Recognition of a Perkinsus olseni dehydratase by a nanobody

A lone glutamate, the only acidic residue of the site, lies in a loop beside a partly helical surface of the very-long-chain (3R)-3-hydroxyacyl-CoA dehydratase of Perkinsus olseni. That surface was the target of a 114-residue nanobody. All structures and changes in binding described here were predicted by computation, not measured.

Target sequence: MALRVSKATQSRWSTSRQMAKPIVRYYLTLYNTVQGLGWAYILHTTLGSPLFTVSPKVLTAMYLFQGLAVLEVLNAAAGIVRSNLLTTIVQVFFRDQVLYLLYRCHSTGIESHGLLPMALAWSLAETIRYPYLALHMSRRAPPALTWLRYSSFLVLYPLGVYGEMRVIYDVLPVVERDHILSVAMPNAFNFSFNYAAFLKFLLFSYPLGLLLQYKHMLRQRARHLGTPTRRH

Starting nanobody: QVQLVESGGGLVQAEGSLRLSCLVSGDIDDYYYIGWYRQAPGKQREFVARIDMFGRPSYADSVRGRFTISKDNSKKTLYLQMGSLQPEDTAVYYCRLYQYRGYWGQGTQVTVSS

Predicted structure:
Amino acid sequence: MALRVSKATQSRWSTSRQMAKPIVRYYLTLYNTVQGLGWAYILHTTLGSPLFTVSPKVLTAMYLFQGLAVLEVLNAAAGIVRSNLLTTIVQVFFRDQVLYLLYRCHSTGIESHGLLPMALAWSLAETIRYPYLALHMSRRAPPALTWLRYSSFLVLYPLGVYGEMRVIYDVLPVVERDHILSVAMPNAFNFSFNYAAFLKFLLFSYPLGLLLQYKHMLRQRARHLGTPTRRH
Amino acid sequence: QVQLVESGGGLVQAEGSLRLSCLVSGDIDDYYYIGWYRQAPGKQREFVARIDMFGRPSYADSVRGRFTISKDNSKKTLYLQMGSLQPEDTAVYYCRLYQYRGYWGQGTQVTVSS
Repeated sequence: MALRVSKATQSRWSTSRQMAKPIVRYYLTLYNTVQGLGWAYILHTTLGSPLFTVSPKVLTAMYLFQGLAVLEVLNAAAGIVRSNLLTTIVQVFFRDQVLYLLYRCHSTGIESHGLLPMALAWSLAETIRYPYLALHMSRRAPPALTWLRYSSFLVLYPLGVYGEMRVIYDVLPVVERDHILSVAMPNAFNFSFNYAAFLKFLLFSYPLGLLLQYKHMLRQRARHLGTPTRRH
Repeated sequence: QVQLVESGGGLVQAEGSLRLSCLVSGDIDDYYYIGWYRQAPGKQREFVARIDMFGRPSYADSVRGRFTISKDNSKKTLYLQMGSLQPEDTAVYYCRLYQYRGYWGQGTQVTVSS
């Protein structure tokens, strides 16, 4: 009985190592490279934009490359990357929610002041992260890139949170007025949901979310920067 | 710089039709939205119609079903087809484009007589 479980565990470990084959590694490298190039384009174009706004081309590219980030949820769910599925879902959902709100509310003439800080924070962070991930799989990530990967959040996460909160704040009157994603009774399932109230709760909760993300990344920073192994 | 020049305003009888044009000196496809606003005497400027960056039109409730917004990218022109005009539609109509900042045209007078 114990030998059988042990052999099954060893077999599953061997199968997992085989499923991390070159084709999966090529897919992940390609994905991370494409994302890195896309976010570098976003960053470059954002830096050339007039102050306090971004080009519509920047926002269009953000829809594309952040939309592709749903694949990271699928990759975590399929077990081909070592990342927490719940954390990945939450991170992708919050960014996608902000972009969806912009998509839904643009036709009302919204001119959000959060777009520039958000575009800068997201694009700079992702221009660091995606090349790091692409090179890290081949153990070719330079020390400077590793330092940037685990240090840039100190500035970029507060900036990104400010941009995201500002966008949500700017669209909130439209969400309330137009009942966006809200469900009123009566309906077939006899429930109601006020999305505007949910967004207000999110705005109140954003500092806690930032704090939790900061603690997580400080731990990762200590692990990757503060702990050279005895190997070299 | 973007410049907007409105034309096509004038005097029209109630229940009549009118088409406003807005010539855009810049890239008519690189915008968050482009549209029409109007200002009646003694009132604040109000939204009439817009096309967003995804090509989706939106209309104020007061003009929905009567007005149609469109653009012709080859002519760099935004249009507002106004039908079933009423005296309440009398106003100065402004073209607005939001790209990096908001740009306004000079306005064109529309007067609807009864």

Numbering is sequential along each chain and follows no antibody scheme. Initially, the binder's CDR1 lay against target Val54 to Lys57 and His106, CDR2 reached target Tyr103 and Ser107, and Arg96 of CDR3 formed a salt bridge with the glutamate, Glu111. Each design carried substitutions in the best binder so far, called the parent, and was compared with it.

Predicted binding after D30W deteriorated sharply. Asp30 of CDR1 had rested against target Pro56 and Lys57, where its charge may have complemented the lysine. With tryptophan there, the binder could not be placed reliably.

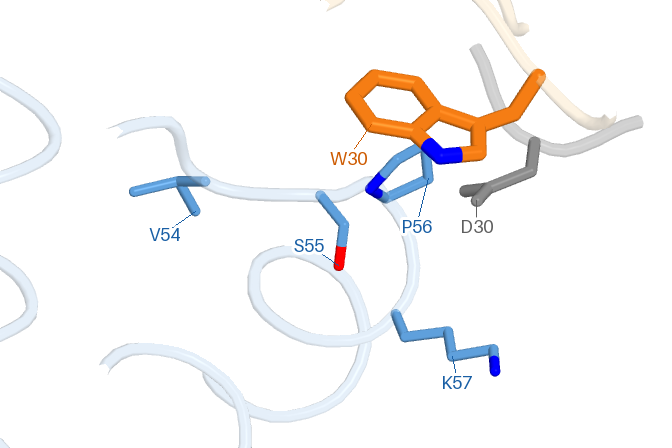
D30W near target Pro56 and Lys57, with the old side chain gray, the new one orange and target residues blue. These views use one predicted model apiece and draw its polar contacts as dashes; the discussion ignores those that don't recur across predictions.

D52E left the nanobody an about equally good binder in the model. The longer CDR2 acid still touched target Ser107 and gained a hydrogen bond to Tyr103, while binder Arg56 lost its bond to that tyrosine's backbone. Gains and losses may have cancelled, and the parent was retained.

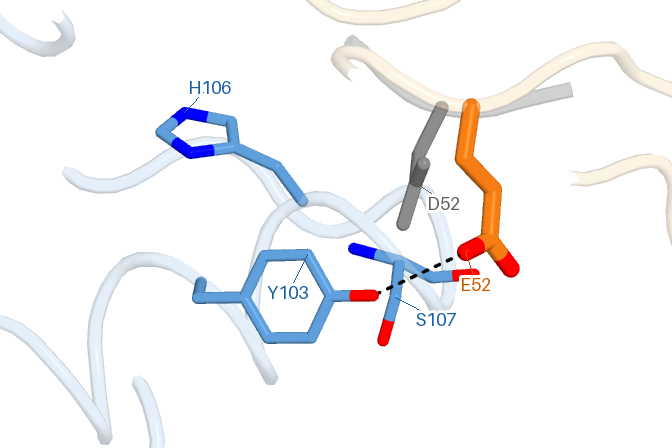
D52E beside target Tyr103, His106 and Ser107.

D30I+S58Q was predicted to be highly unfavorable for binding. It replaced both the CDR1 aspartate and a CDR2 serine that had hydrogen-bonded to the backbone of target Ser107. No dependable complex emerged, and the two effects could not be separated.

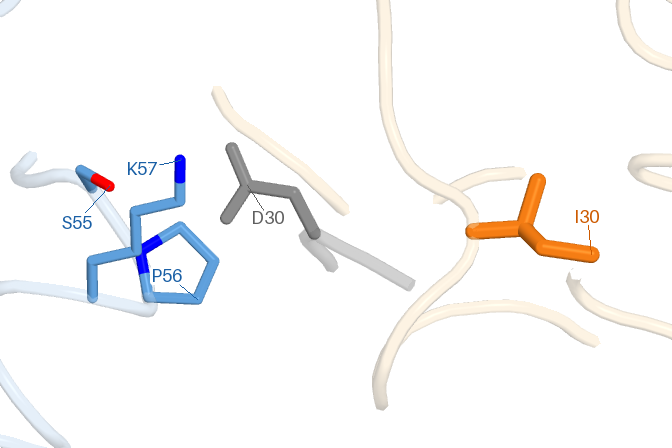
D30I overlaid on the parent's pose, near target Ser55, Pro56 and Lys57.

Modelled binding after Y31S deteriorated. Tyr31 of CDR1 had only grazed target Pro56; serine sat more firmly against it, but the binder shifted. Binder Asp29 gained a salt bridge to target Lys57, which apparently did not compensate for binder Tyr32 losing hold of target Val54 and His106.

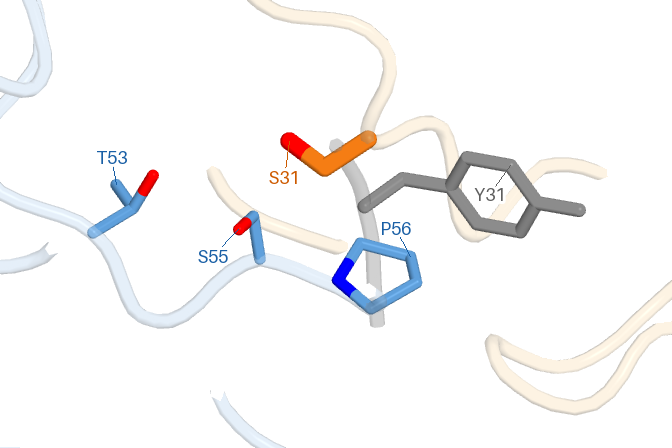
Y31S near target Thr53, Ser55 and Pro56, with the parent overlaid on the new pose.

D30I alone made the nanobody a much weaker predicted binder, again without a trustworthy placement. Exchanging the small acid beside target Pro56 and Lys57 for a branched hydrocarbon was thus damaging even without S58Q.

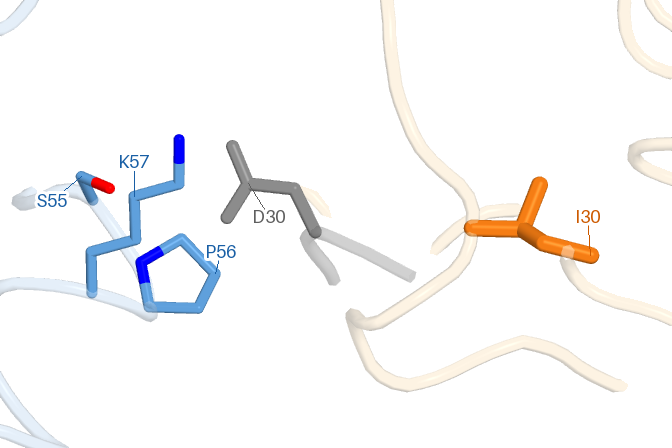
D30I superimposed on the parent's pose beside target Ser55, Pro56 and Lys57.

D30M+Y32I was computed to be strongly unfavorable. Besides the aspartate, it removed a CDR1 ring that had spanned target Val54 to Pro56, His106 and Leu115. The complex was too uncertain to show what either replacement did.

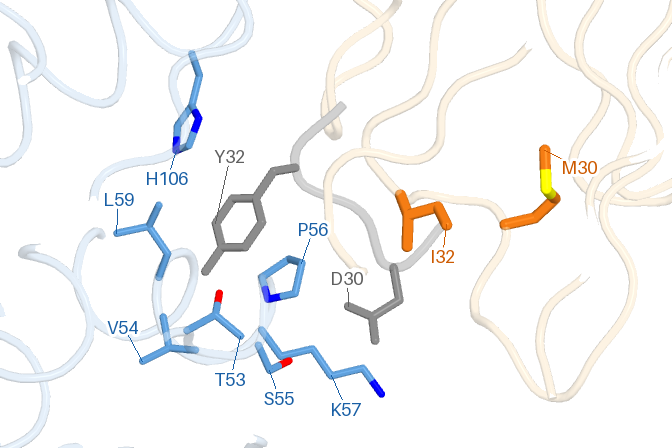
D30M+Y32I on the parent's pose, with target Val54, Pro56, Lys57 and His106.

Predicted binding after Y32F+Y33F improved, and this design became the parent. Binder Phe32 gave up a hydrogen bond to the backbone of target Val54 but kept the tyrosine's other contacts and added Leu59. Binder Phe33 reached target His106 as well as Gly109. Nearby, binder Arg96 gained a hydrogen bond to the Gly109 backbone, and binder Tyr98 met His106. Rings without hydroxyls probably settled better against this partly nonpolar surface, although the gain belonged to the pair.

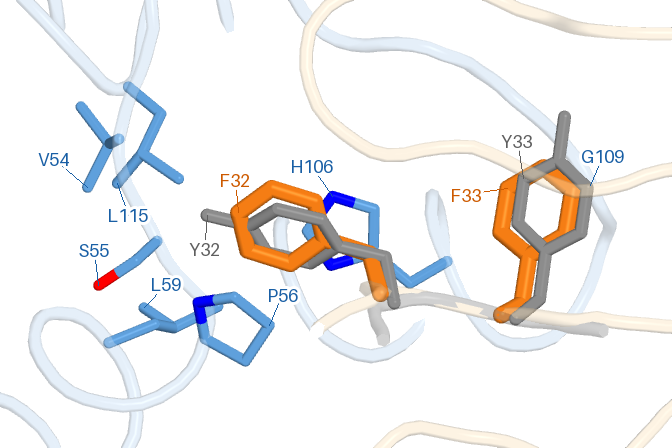
Y32F+Y33F among target Val54, Pro56, Leu59, His106, Gly109 and Leu115.

F32Y+Y98H left a weaker binder in the model. The restored tyrosine bonded to the backbone of target Val54, and His98 of CDR3 bonded to target Glu111. However, binder positions 33 and 98 lost target His106, and binder Arg96 lost its bond to Gly109. The new hydrogen bonds seemingly counted for less than the contacts surrendered.

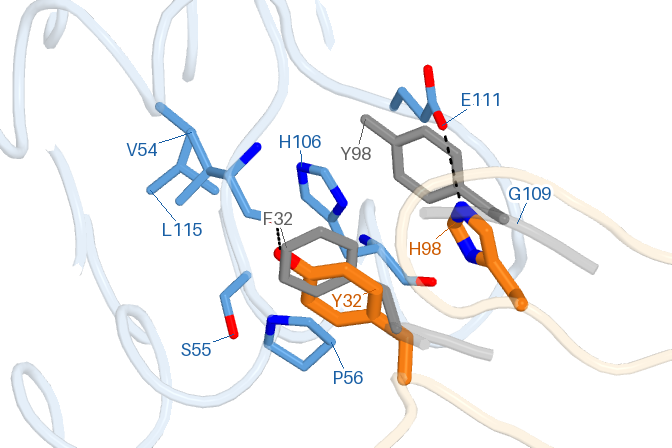
F32Y+Y98H with target Val54, His106, Gly109 and Glu111.

R96P was predicted to be very unfavorable. The CDR3 arginine had held both the carboxylate of target Glu111 and the backbone of Gly109, whereas proline made no lasting contact. Proline offers neither a charge nor a hydrogen-bond donor, and it may also have distorted the base of the loop.

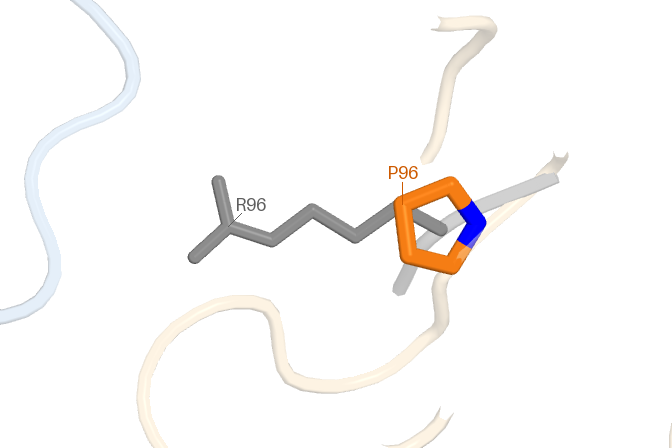
R96P with the parent overlaid on the new pose and no target residue near enough to draw.

Computed binding after Y100R+G102D declined. In CDR3, Tyr100 had lain against target Pro50 and Thr53; arginine instead bonded to Ser49 and touched Ser55. Binder Asp102 found no steady partner, and Arg96 lost its links to target Gly109 and Glu111. An acid placed near Glu111 could have disturbed the salt bridge, but it was not tested alone.

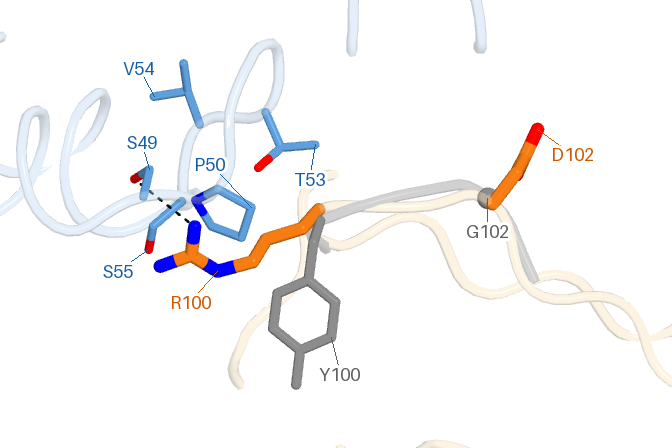
Y100R+G102D near target Ser49, Pro50, Thr53 and Ser55, with the parent overlaid on the new pose.

R56V made the nanobody a stronger predicted binder and was carried forward into the parent. Arg56 of CDR2 had hydrogen-bonded to target Tyr103, while valine made no persistent contact with the target. The contacts did not explain the gain.

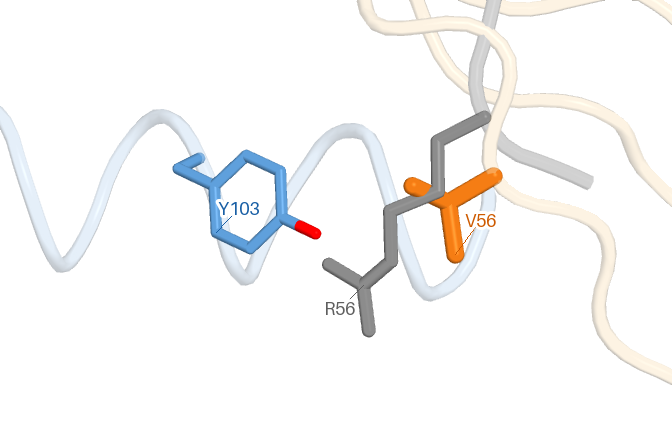
R56V beside target Tyr103.

D30Y+R50N was unfavorable for modelled binding. Binder Tyr30 stayed against target Pro56 and Lys57 and bonded to Ser55, so a large residue could be accommodated there. In CDR2, Asn50 bonded to the backbone of target His106 and Ser107 but lacked the arginine's contacts with Thr108 and Gly109. Either the shorter reach or the missing aspartate may have been responsible.

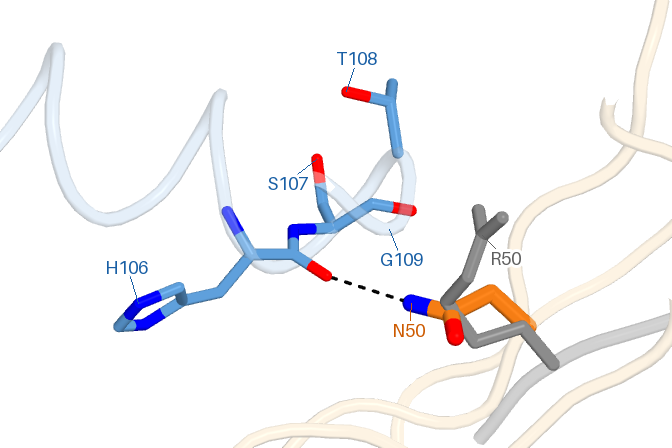
R50N alongside target His106, Ser107, Thr108 and Gly109.

Predicted binding after S58Q deteriorated greatly. Ser58 of CDR2 by now only brushed target Ser107. Glutamine made fuller contact, but binder Arg96 lost its bond to target Gly109, suggesting that the longer side chain nudged the interface out of register.

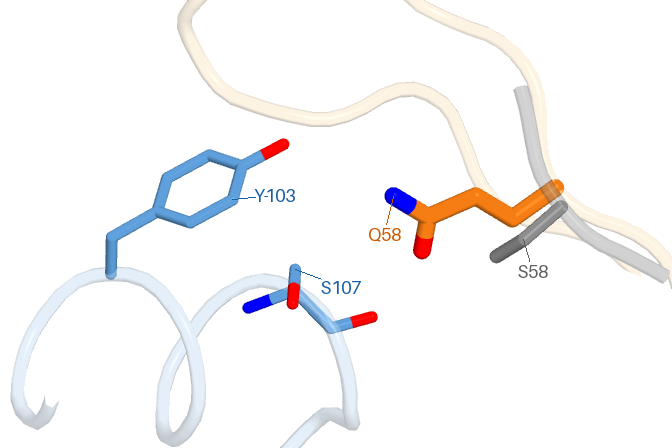
S58Q near target Tyr103 and Ser107.

F33Y+R101H left a far weaker binder by prediction. Binder Tyr33 kept target Gly109 but lost His106, and binder Arg50 and Arg96 lost their interactions with Gly109. Position 101 of CDR3 was marginal to the interface before and after. The added hydroxyl was therefore the likelier cause, though it was not isolated.

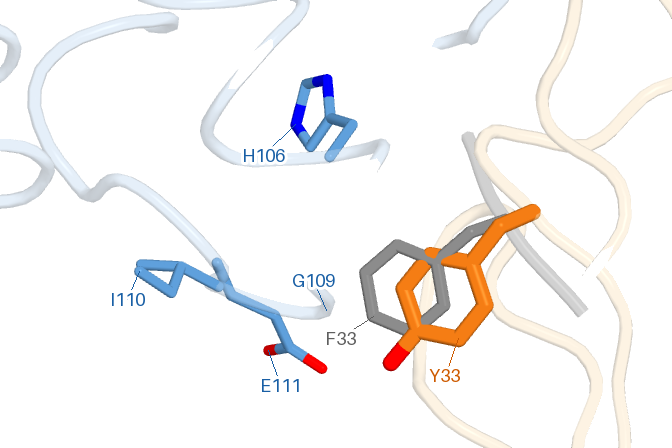
F33Y with target His106, Gly109, Ile110 and Glu111.

F32Y alone was computed to be strongly unfavorable. The tyrosine preserved the ring's contacts and added hydrogen bonds to the backbone of target Val54 and Ser55. Yet binder Phe33 lost target His106, and Arg96 again lost its bond to target Gly109. Satisfying the hydroxyl plausibly held CDR1 in a position that suited its neighbors less well.

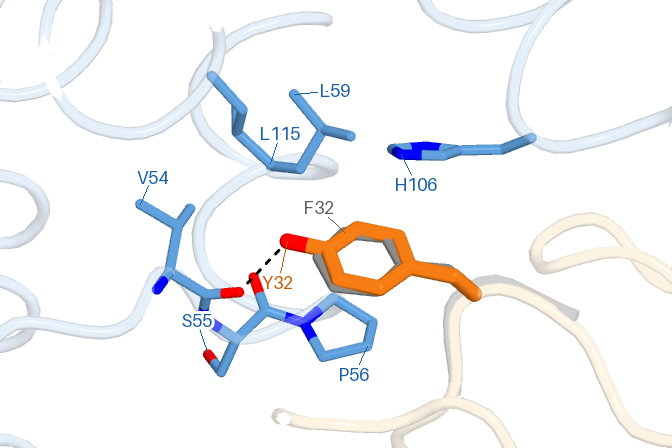
F32Y among target Val54, Ser55, Pro56, Leu59, His106 and Leu115.

Modelled binding after Y31L+F32I fell steeply, and no credible arrangement of the complex was found. Isoleucine may have been unable to span target Pro56, Leu59, His106 and Leu115 as the flat ring had. Both designs containing it, however, carried a second CDR1 substitution.

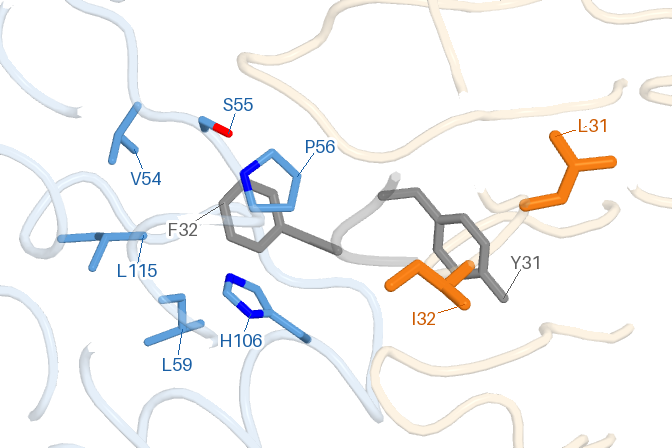
Y31L+F32I on the parent's pose, with target Pro56, Leu59, His106 and Leu115.

Y98V+G102N made the nanobody a much weaker predicted binder. Tyr98 of CDR3 had lain against target His106 and Glu111, whereas valine merely skimmed the glutamate, as binder position 102 did before and after. Binder Phe33 also lost His106, and Arg50 withdrew from target Thr108 and Gly109. Loss of the ring was a plausible cause, but the asparagine may have contributed.

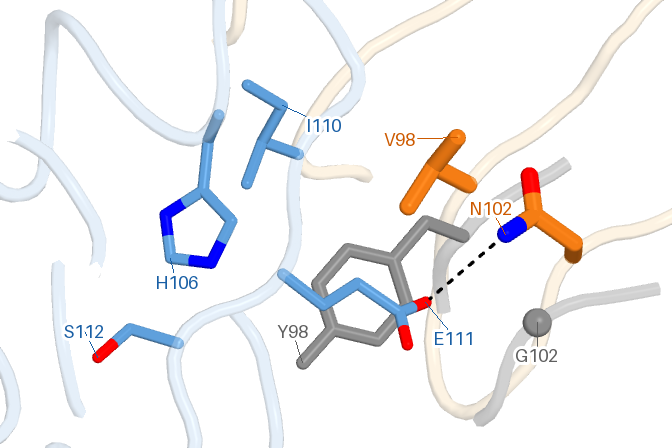
Y98V+G102N near target His106, Ile110, Glu111 and Ser112.

The best design overall was Y32F+Y33F+R56V. It was predicted to bind far better than the starting nanobody, and its interface was modelled with confidence.

Final nanobody: QVQLVESGGGLVQAEGSLRLSCLVSGDIDDYFFIGWYRQAPGKQREFVARIDMFGVPSYADSVRGRFTISKDNSKKTLYLQMGSLQPEDTAVYYCRLYQYRGYWGQGTQVTVSS

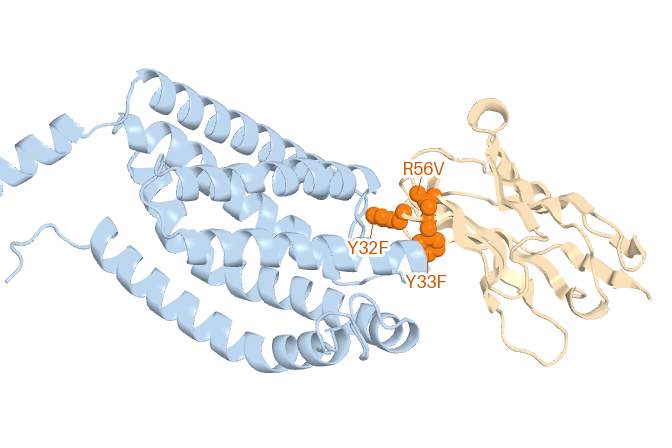
The final complex, with the target pale blue, the binder pale orange and the side chains changed by Y32F+Y33F+R56V as orange spheres.

For this target, the predictions favored phenylalanine at binder positions 32 and 33, the first against target Pro56, Leu59, His106 and Leu115, the second against His106 and Gly109. They favored arginine at binder position 96, joining target Glu111 to the Gly109 backbone; that backbone bond vanished in many poorer designs. Around this core they preferred binder Asp30 beside target Lys57, the long Arg50 along target Ser107 to Gly109, and tyrosines at binder positions 98 and 100, although the last three residues were changed only in paired substitutions. In the binder's CDR2, valine was preferred to arginine at 56, and serine to glutamine at 58.

The binder changes to avoid, by these predictions, were hydrophobic replacements for Asp30, serine at 31, hydroxyls on the rings at 32 and probably 33, and loss of Arg96. An added hydrogen bond did not improve expected binding when it came at the expense of the fit around target His106 and Gly109.